# Shaping an antibody against a DUF721 protein

The target is a DUF721 domain-containing protein from Bacteroidota, and the sequence here may be just one domain of it. Its binding site is mostly helical, mixing hydrophobic side chains with polar and charged ones.

Target: MRRKNTQRLAEVLDEVLKNQQLRGKLNETAAIRLWPEVVGKALAEHTDNLYFKHSVLHVHVKSAIIRNELMLIRPQLLKRLNEKIGSQAVKNIMLH

Starting antibody Fv: VH: DVKLVESGGGLVKLGGSLKLSCAASGFKIGDYSMSWVRQTPEKRLELVATIREGDGFTYHPDTMKGRFTISRDNAKNTLYLQMSSLKSEDTALYYCARIADSSFSWYDYWGQGTTLTVSS VL: DVVMTQTPLSLPVSLGDPASISCRSSQSLLDSNGDNNLHWYLQKPGQSPKLLIYKASNRYSGVPDKFSGSGSGTDFTLKISRVEAEDQGVYFCSQQFIFRATFGGGTKLEIK

Here is the predicted structure of the unmutated complex.
Amino acid sequence: MRRKNTQRLAEVLDEVLKNQQLRGKLNETAAIRLWPEVVGKALAEHTDNLYFKHSVLHVHVKSAIIRNELMLIRPQLLKRLNEKIGSQAVKNIMLH
Amino acid sequence: DVKLVESGGGLVKLGGSLKLSCAASGFKIGDYSMSWVRQTPEKRLELVATIREGDGFTYHPDTMKGRFTISRDNAKNTLYLQMSSLKSEDTALYYCARIADSSFSWYDYWGQGTTLTVSS
Amino acid sequence: DVVMTQTPLSLPVSLGDPASISCRSSQSLLDSNGDNNLHWYLQKPGQSPKLLIYKASNRYSGVPDKFSGSGSGTDFTLKISRVEAEDQGVYFCSQQFIFRATFGGGTKLEIK
């Protein structure tokens, strides 16, 4: 009886963790997909190589002027991105 | 026809406040990014503030930050500039300008301007 | 900030002669799409600025083909093939990528 209850708890915890990992991946994919909507279509054409690392969205910007201007509005971009995702999946945006 | 008409300028004392308006016609103001651009007595043009189409992200240069606030009312089709803590260097002709539909590139329409004079 | 420098500041021109105005930026205005984010405006006496040229070389709707823009990166030129009285005013170059438009000091073109 005690071993069966321990196995069930471990199975429930494993399913919760797998679901959280899946939601994390979906949120990361959503953040990349939603980037053009948040930053705007015209600006999205000047950004590329979007990827996640440690809950940080990495965005490459070839133009130094565009990169510096995006840095000025980075808090607004982060807030809007997480609002559209529906969670606080993105901890920061790093502009390269 | 696209038309922009600024109003609300006048004489204001140092440290005072004033709100400028820009009535837009011929387009929906929320569909275009908009700026306030001022022309100093020396005829130099300076960006004061920008508001993005759609979601309304706002930008103010550091020299304007905390003193000037751009906003819009889509129902009234009107752009606003709230100014406070006015300084003598804020004396200028204030233009409302529309950013072209390709966003964040150039100003395709300008209003006639409204004059702000800041006196001691 | 991106600093825009125009030369000359004053440009007296004989009626019918060509005119040329230079604009330099402190940073390259060429973006990853191959566009130069440099624009030209004309402010005629007593009027507001009006767009002439966008993205260095594109004439705005209704602008006569006597106006032409050229250049890339940091060096740009506006040319007027035959100056007429209605071309008098102050010409401004401007850069704008997103929010932070900056403007040259202007070039006043007058018929001498």

HC and LC mark the antibody's heavy and light chains, each numbered sequentially. At the start, the third LC binding loop lies against target L43, I65, I66, E69, L72 and I73, while HC F57 rests on target I73, Q76, L77 and R80. All structures and effects described here come from computation, not experiment.

## HC S103A and LC S32E/N37Y

What happens when HC S103A joins LC S32E/N37Y? The predicted effect is positive, making this the best design so far. LC E32 keeps serine's hydrogen bond to target H46 and adds packing against H46 and K62. LC Y37 reaches target I65, where asparagine had no lasting contact, although LC V2 and Q27 stop packing there. HC A103 has no steady partner. The longer LC side chains may cover the site better, but this design cannot separate the mutations.

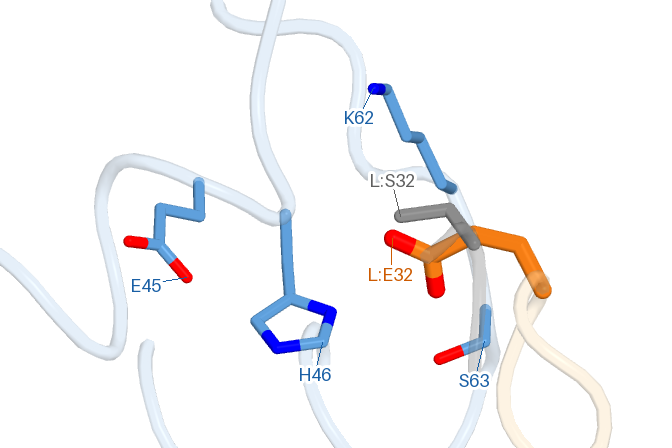
LC S32E is shown with target E45, H46, K62 and S63, the old side chain gray, the new one orange and the target blue. Dashes in these pictures mark polar contacts in a single prediction; the text follows the consensus of the predictions, so the two can differ.

## LC D31G/F99W

How does the antibody respond to LC D31G/F99W? The pair is computed to be strongly unfavorable and is discarded. LC D31 only grazed target H46 and S63, whereas LC F99 lay against E69 and I73. No reliable bound arrangement emerges afterward. Tryptophan may be too bulky, or glycine may loosen its loop.

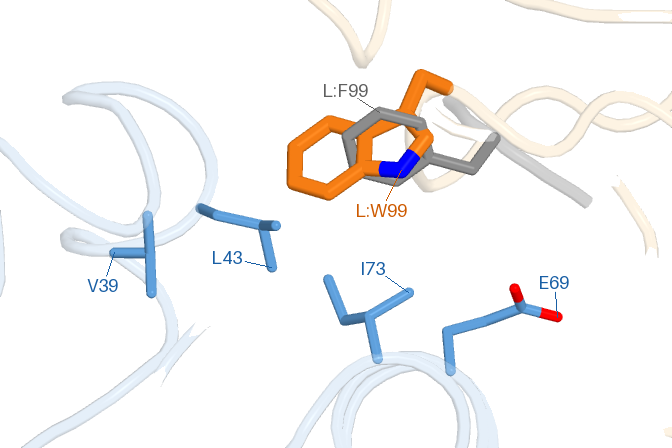
LC F99W appears beside target V39, L43, E69 and I73.

## LC F99L

Does LC F99L, which trades a ring for a branched chain, make a difference? The predicted effect is neutral, so phenylalanine stays. Leucine loses the packing against target E69 but preserves the backbone hydrogen bond to it and the contact with I73. An aromatic ring therefore seems optional here.

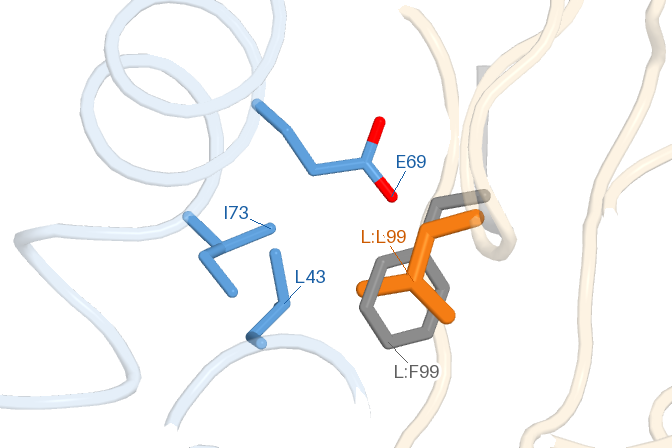
LC F99L is drawn with target L43, E69 and I73.

## LC L30Q

What does the more polar side chain of LC L30Q do? It is computed to make little difference and is not kept. Leucine and glutamine both merely brush target S63 and I65, which probably explains the tolerance, despite some rearranged contacts elsewhere.

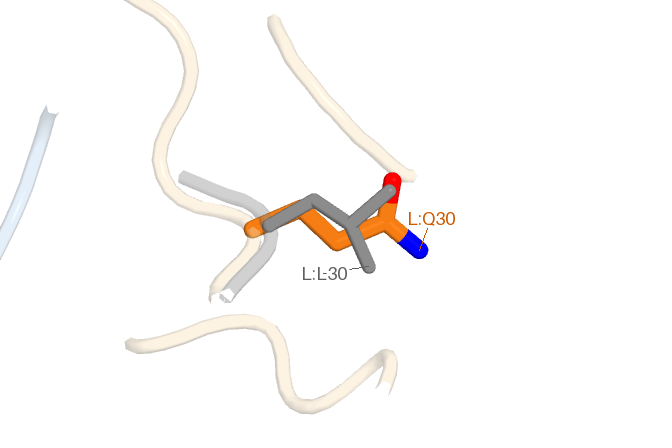
LC L30Q is shown with no target residue near enough to draw.

## HC D55T and LC F97V

What follows when HC D55T removes a charge and LC F97V removes a ring? The combination is computed to be favorable and becomes the best design so far. The salt bridge from HC D55 to target R80 gives way to a hydrogen bond from the threonine backbone. LC F97 touched target L43, I66 and E69, while valine touches I65 and E69.

The antibody also shifts, bringing HC F57 against target V38 and HC F104 against H46, and letting the HC T58 backbone bond to target Q76. Some contacts disappear, including the bond from LC Q27 to target N68. The benefit may come from this overall reseating, so neither mutation can be credited alone.

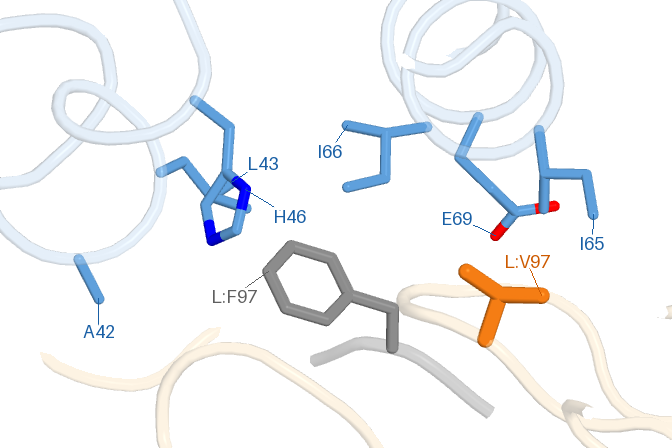
LC F97V is shown among target A42, L43, H46, I65, I66 and E69.

## HC F57G/S102D and LC S28D

How does HC F57G/S102D fare alongside LC S28D? The predicted effect is strongly negative, and the design is dropped. HC F57 spanned target V38, I73, Q76, L77 and R80, but glycine scarcely reaches Q76. HC 102 and LC 28 stay at the fringe, near target A42 and I65 respectively. Losing the ring's broad packing is the likeliest cause, though the added negative charges could contribute.

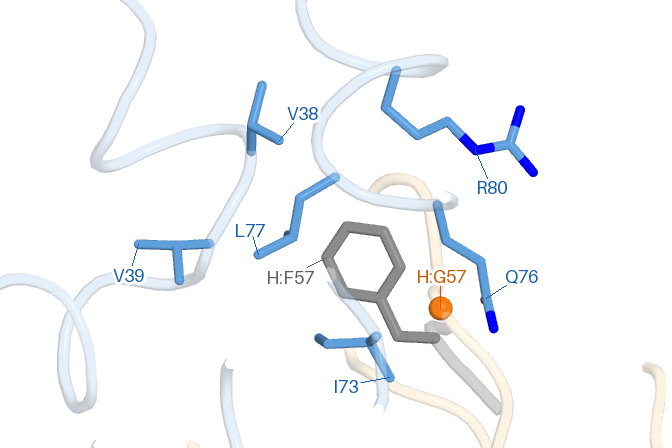
HC F57G is pictured with target V38, V39, I73, Q76, L77 and R80.

## LC E32D/V97L/I98V

What comes of LC E32D/V97L/I98V, where each side chain changes by one carbon? The set is computed to be unfavorable and is left behind. LC E32 lay against target K62 and S63 and bonded to the S63 backbone, whereas the shorter aspartate only skims that loop. LC V98 retains target L43 and E69 but loses I66. LC L97 keeps valine's partners. Reduced reach at LC 32 or 98 is a plausible explanation.

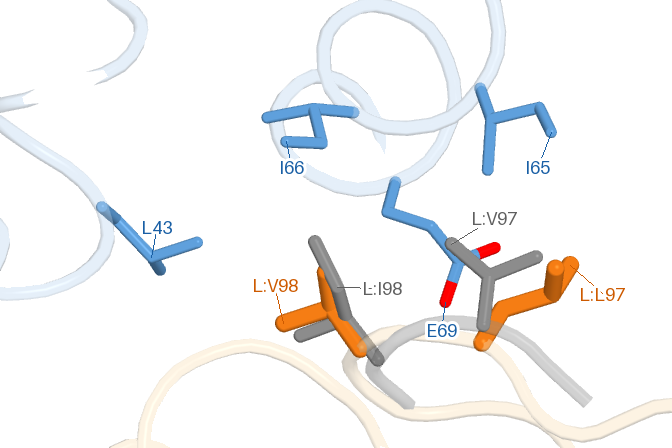
LC V97L/I98V appears with target L43, I65, I66 and E69.

## HC G56D

Does adding an acid through HC G56D change anything? The predicted effect is negligible, and glycine remains. Glycine only just met target R80, and aspartate finds no steady partner. Placing a negative charge near an arginine does not guarantee a salt bridge.

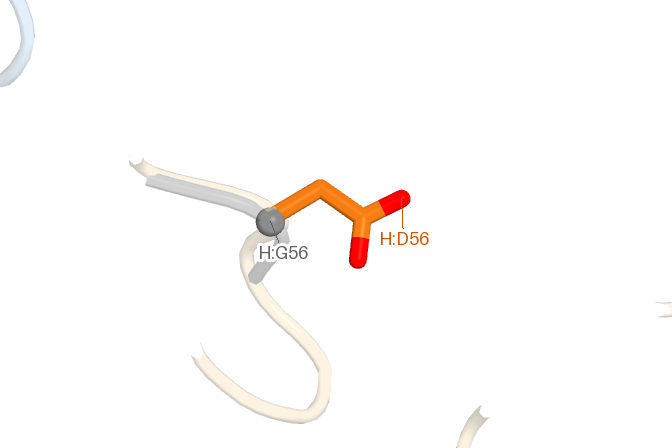
HC G56D is shown without target residues, as none lies close enough.

## HC S102G and LC I98V

Where does pairing HC S102G with LC I98V lead? The result is computed to be highly unfavorable, so neither is retained. HC 102 still hardly meets target A42. LC 98 keeps its packing on target E69 but loses L43, I66 and its backbone bond to E69. The antibody shifts, gaining polar contacts with target K41 and A42 while giving up contacts with V38, L72 and Q76. Both designs containing LC I98V lose its I66 contact and do worse, which suggests that isoleucine matters, although neither isolates it.

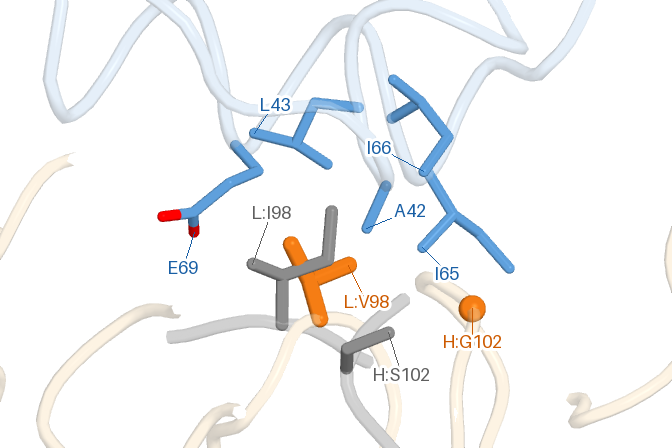
HC S102G and LC I98V are drawn with target A42, L43, I65, I66 and E69.

## LC F99N

What about the small amide of LC F99N? Its predicted effect is sharply negative, and it is rejected. Where phenylalanine sat against target E69 and I73, no dependable complex is now modelled. Since leucine is tolerated, the position probably needs a hydrophobic surface to cover I73.

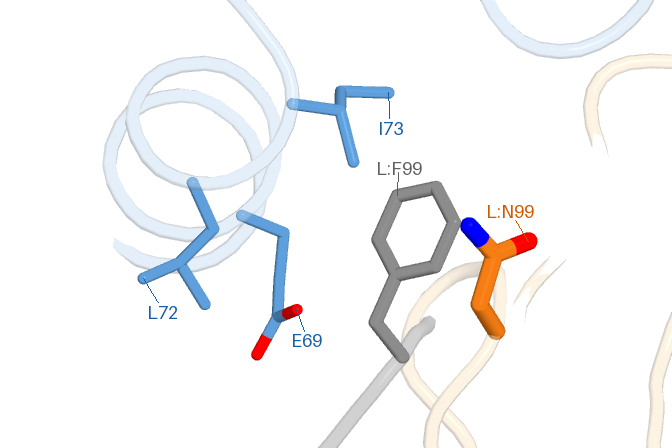
LC F99N is shown beside target E69, L72 and I73.

## LC L29Y

How does introducing a ring with LC L29Y turn out? The predicted effect is positive, and this is now the best design so far. Both leucine and tyrosine make only glancing contact with target I65, so the contacts do not explain the gain.

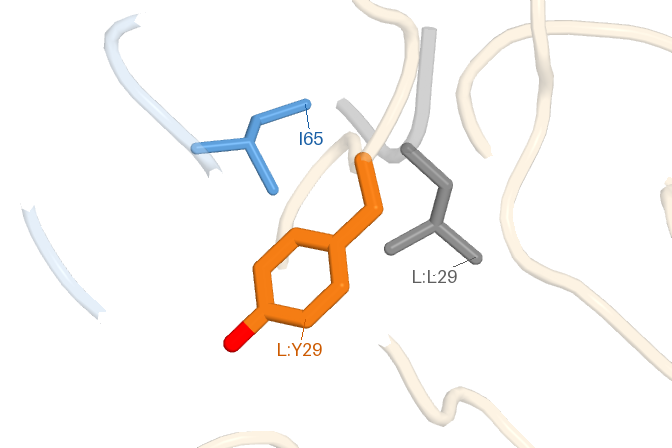
LC L29Y is pictured with target I65.

## HC F57Y

Does the extra hydroxyl of HC F57Y matter? It is computed to be neutral, and phenylalanine is kept. Tyrosine preserves the packing against target V38, I73, Q76, L77 and R80 and adds a hydrogen bond to the V38 backbone. That bond may only repay the cost of taking the hydroxyl out of water.

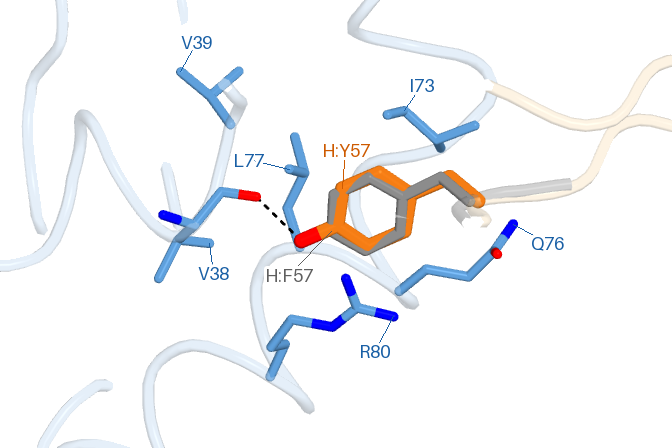
HC F57Y appears among target V38, V39, I73, Q76, L77 and R80.

## HC R52W/F57V

What if HC R52W/F57V makes one position aromatic and another aliphatic? The predicted effect is negative, so the pair is set aside. HC W52 keeps arginine's contact with target L43 and bonds to the V39 backbone. HC V57 holds target I73 and Q76 but no longer reaches V38, L77 or R80. New contacts from HC E53 and T55 apparently fail to compensate, again suggesting that HC 57 needs a large side chain.

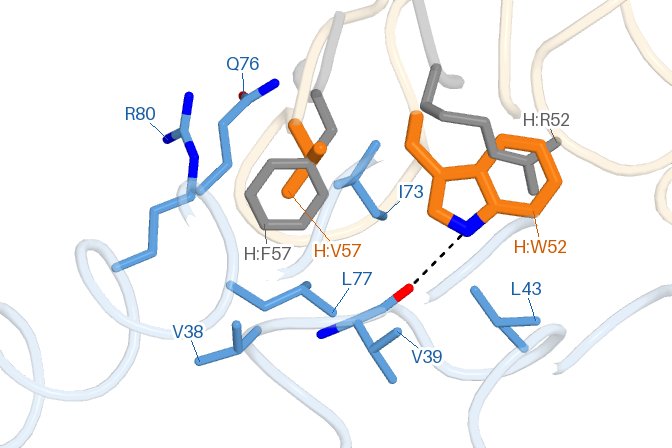
HC R52W/F57V is drawn with target V38, V39, L43, I73, Q76, L77 and R80.

## HC R52Y/F57Y and LC D31S

How do HC R52Y/F57Y and LC D31S behave together? They are computed to be strongly unfavorable and are not carried forward. HC Y52 still meets target L43, and HC Y57 exchanges packing on target V38 for a bond to its backbone. LC 31 remains marginal, while LC E32 stops packing against target S63. These modest changes hardly explain so large a drop. Because HC F57Y alone is neutral, suspicion falls on the other mutations or on the combination.

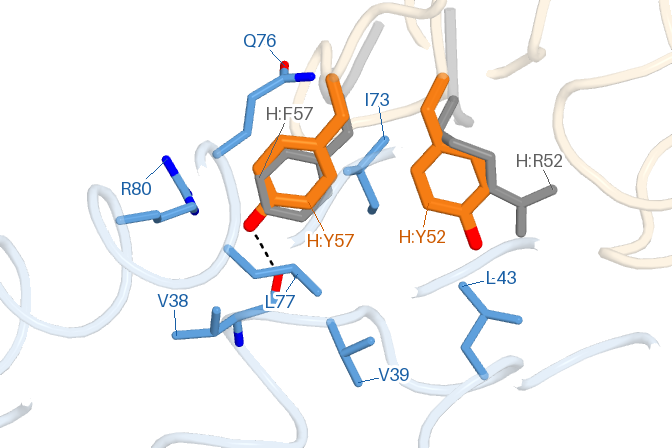
HC R52Y/F57Y is shown with target V38, V39, L43, I73, Q76, L77 and R80.

## HC A103S

What does restoring the original serine with HC A103S reveal? The predicted effect is about nil, and alanine stays. Alanine lightly brushes target A42, L43 and H46, while serine has no persistent contact. This suggests that the first design's gain owes more to LC S32E/N37Y.

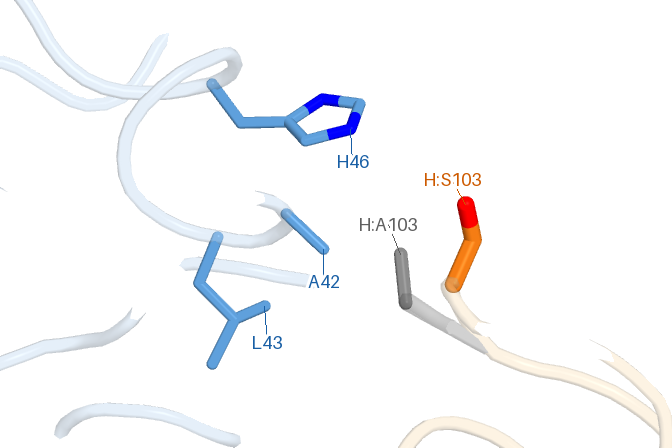
HC A103S appears near target A42, L43 and H46.

## LC F99R

How is the positive charge of LC F99R received? It is computed to be very unfavorable and is discarded. Phenylalanine covered target E69 and I73, but with arginine the antibody cannot be placed reliably. As with asparagine, the loss of hydrophobic packing probably dominates, even with an acidic target residue close by.

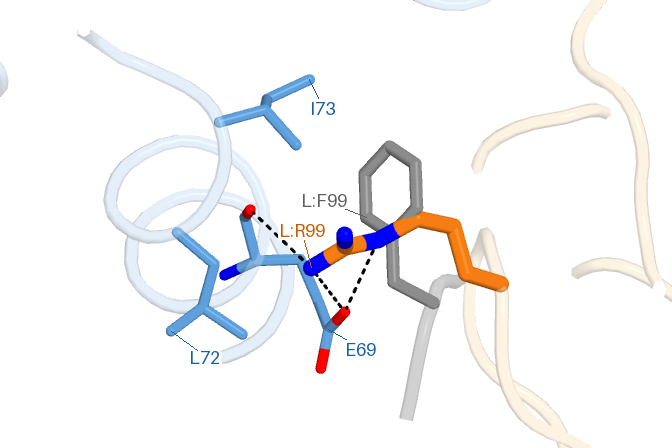
LC F99R is pictured beside target E69, L72 and I73.

## HC Y59L/F104R and LC L30V

What results from HC Y59L/F104R with LC L30V? The predicted effect is strongly negative, leaving the best design so far unchanged. HC L59 still rests on target L72, and LC V30 loses only a faint touch on I65. HC F104, however, lay against target H46 and I66, and arginine makes no stable contact. That loss is the most evident suspect, though it is not tested alone.

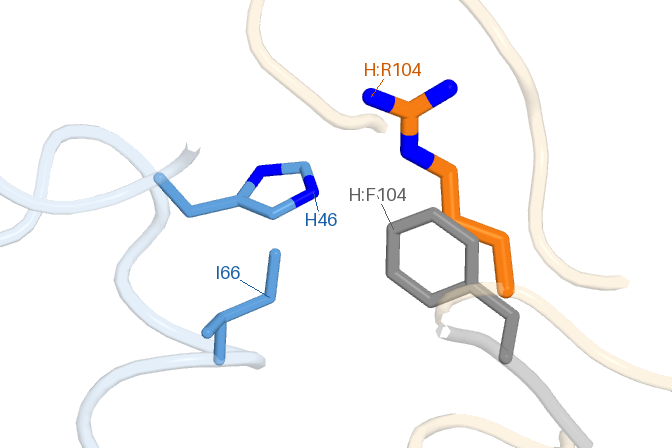
HC F104R is drawn with target H46 and I66.

## What the target wants from a binder

The best design overall carries HC D55T/S103A and LC L29Y/S32E/N37Y/F97V. It is computed to be far more favorable than the start, with a confidently modelled interface, although whether it really binds is unknown.

Final sequence: VH: DVKLVESGGGLVKLGGSLKLSCAASGFKIGDYSMSWVRQTPEKRLELVATIREGTGFTYHPDTMKGRFTISRDNAKNTLYLQMSSLKSEDTALYYCARIADSAFSWYDYWGQGTTLTVSS VL: DVVMTQTPLSLPVSLGDPASISCRSSQSYLDENGDNYLHWYLQKPGQSPKLLIYKASNRYSGVPDKFSGSGSGTDFTLKISRVEAEDQGVYFCSQQVIFRATFGGGTKLEIK

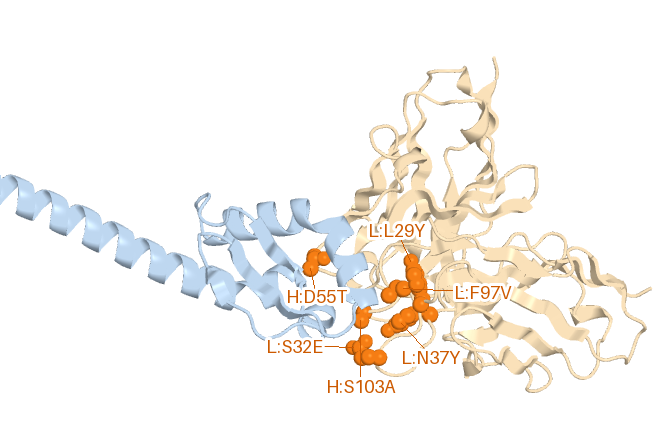
The whole final complex shows the target in pale blue, the antibody in pale orange and the side chains that differ from the start as orange spheres.

The predictions favor well-fitted hydrophobic side chains across the target's helices. HC 57 suits phenylalanine or tyrosine, spanning target V38, I73, Q76, L77 and R80. LC 99 suits phenylalanine or leucine against target I73. With less certainty, since these changes come in groups, the predictions prefer LC I98 against target L43 and I66, HC F104 against H46 and I66, and LC Y37 and a compact LC V97 against I65.

Polar contacts complete the modelled interface. Target E69 bonds to the backbone of LC 98 through 100 and forms a salt bridge with LC R100. The backbones of HC T55 and T58 engage target R80 and Q76 respectively, and glutamate at LC 32 reaches target S63.

The predictions argue against polar or charged residues at LC 99. More tentatively, they discourage tryptophan there, small residues at HC 57, arginine at HC 104, shortening LC 32 or 98, and replacing HC R52 or LC D31. Overall, they favor preserving hydrophobic coverage over adding a lone hydrogen bond or charge.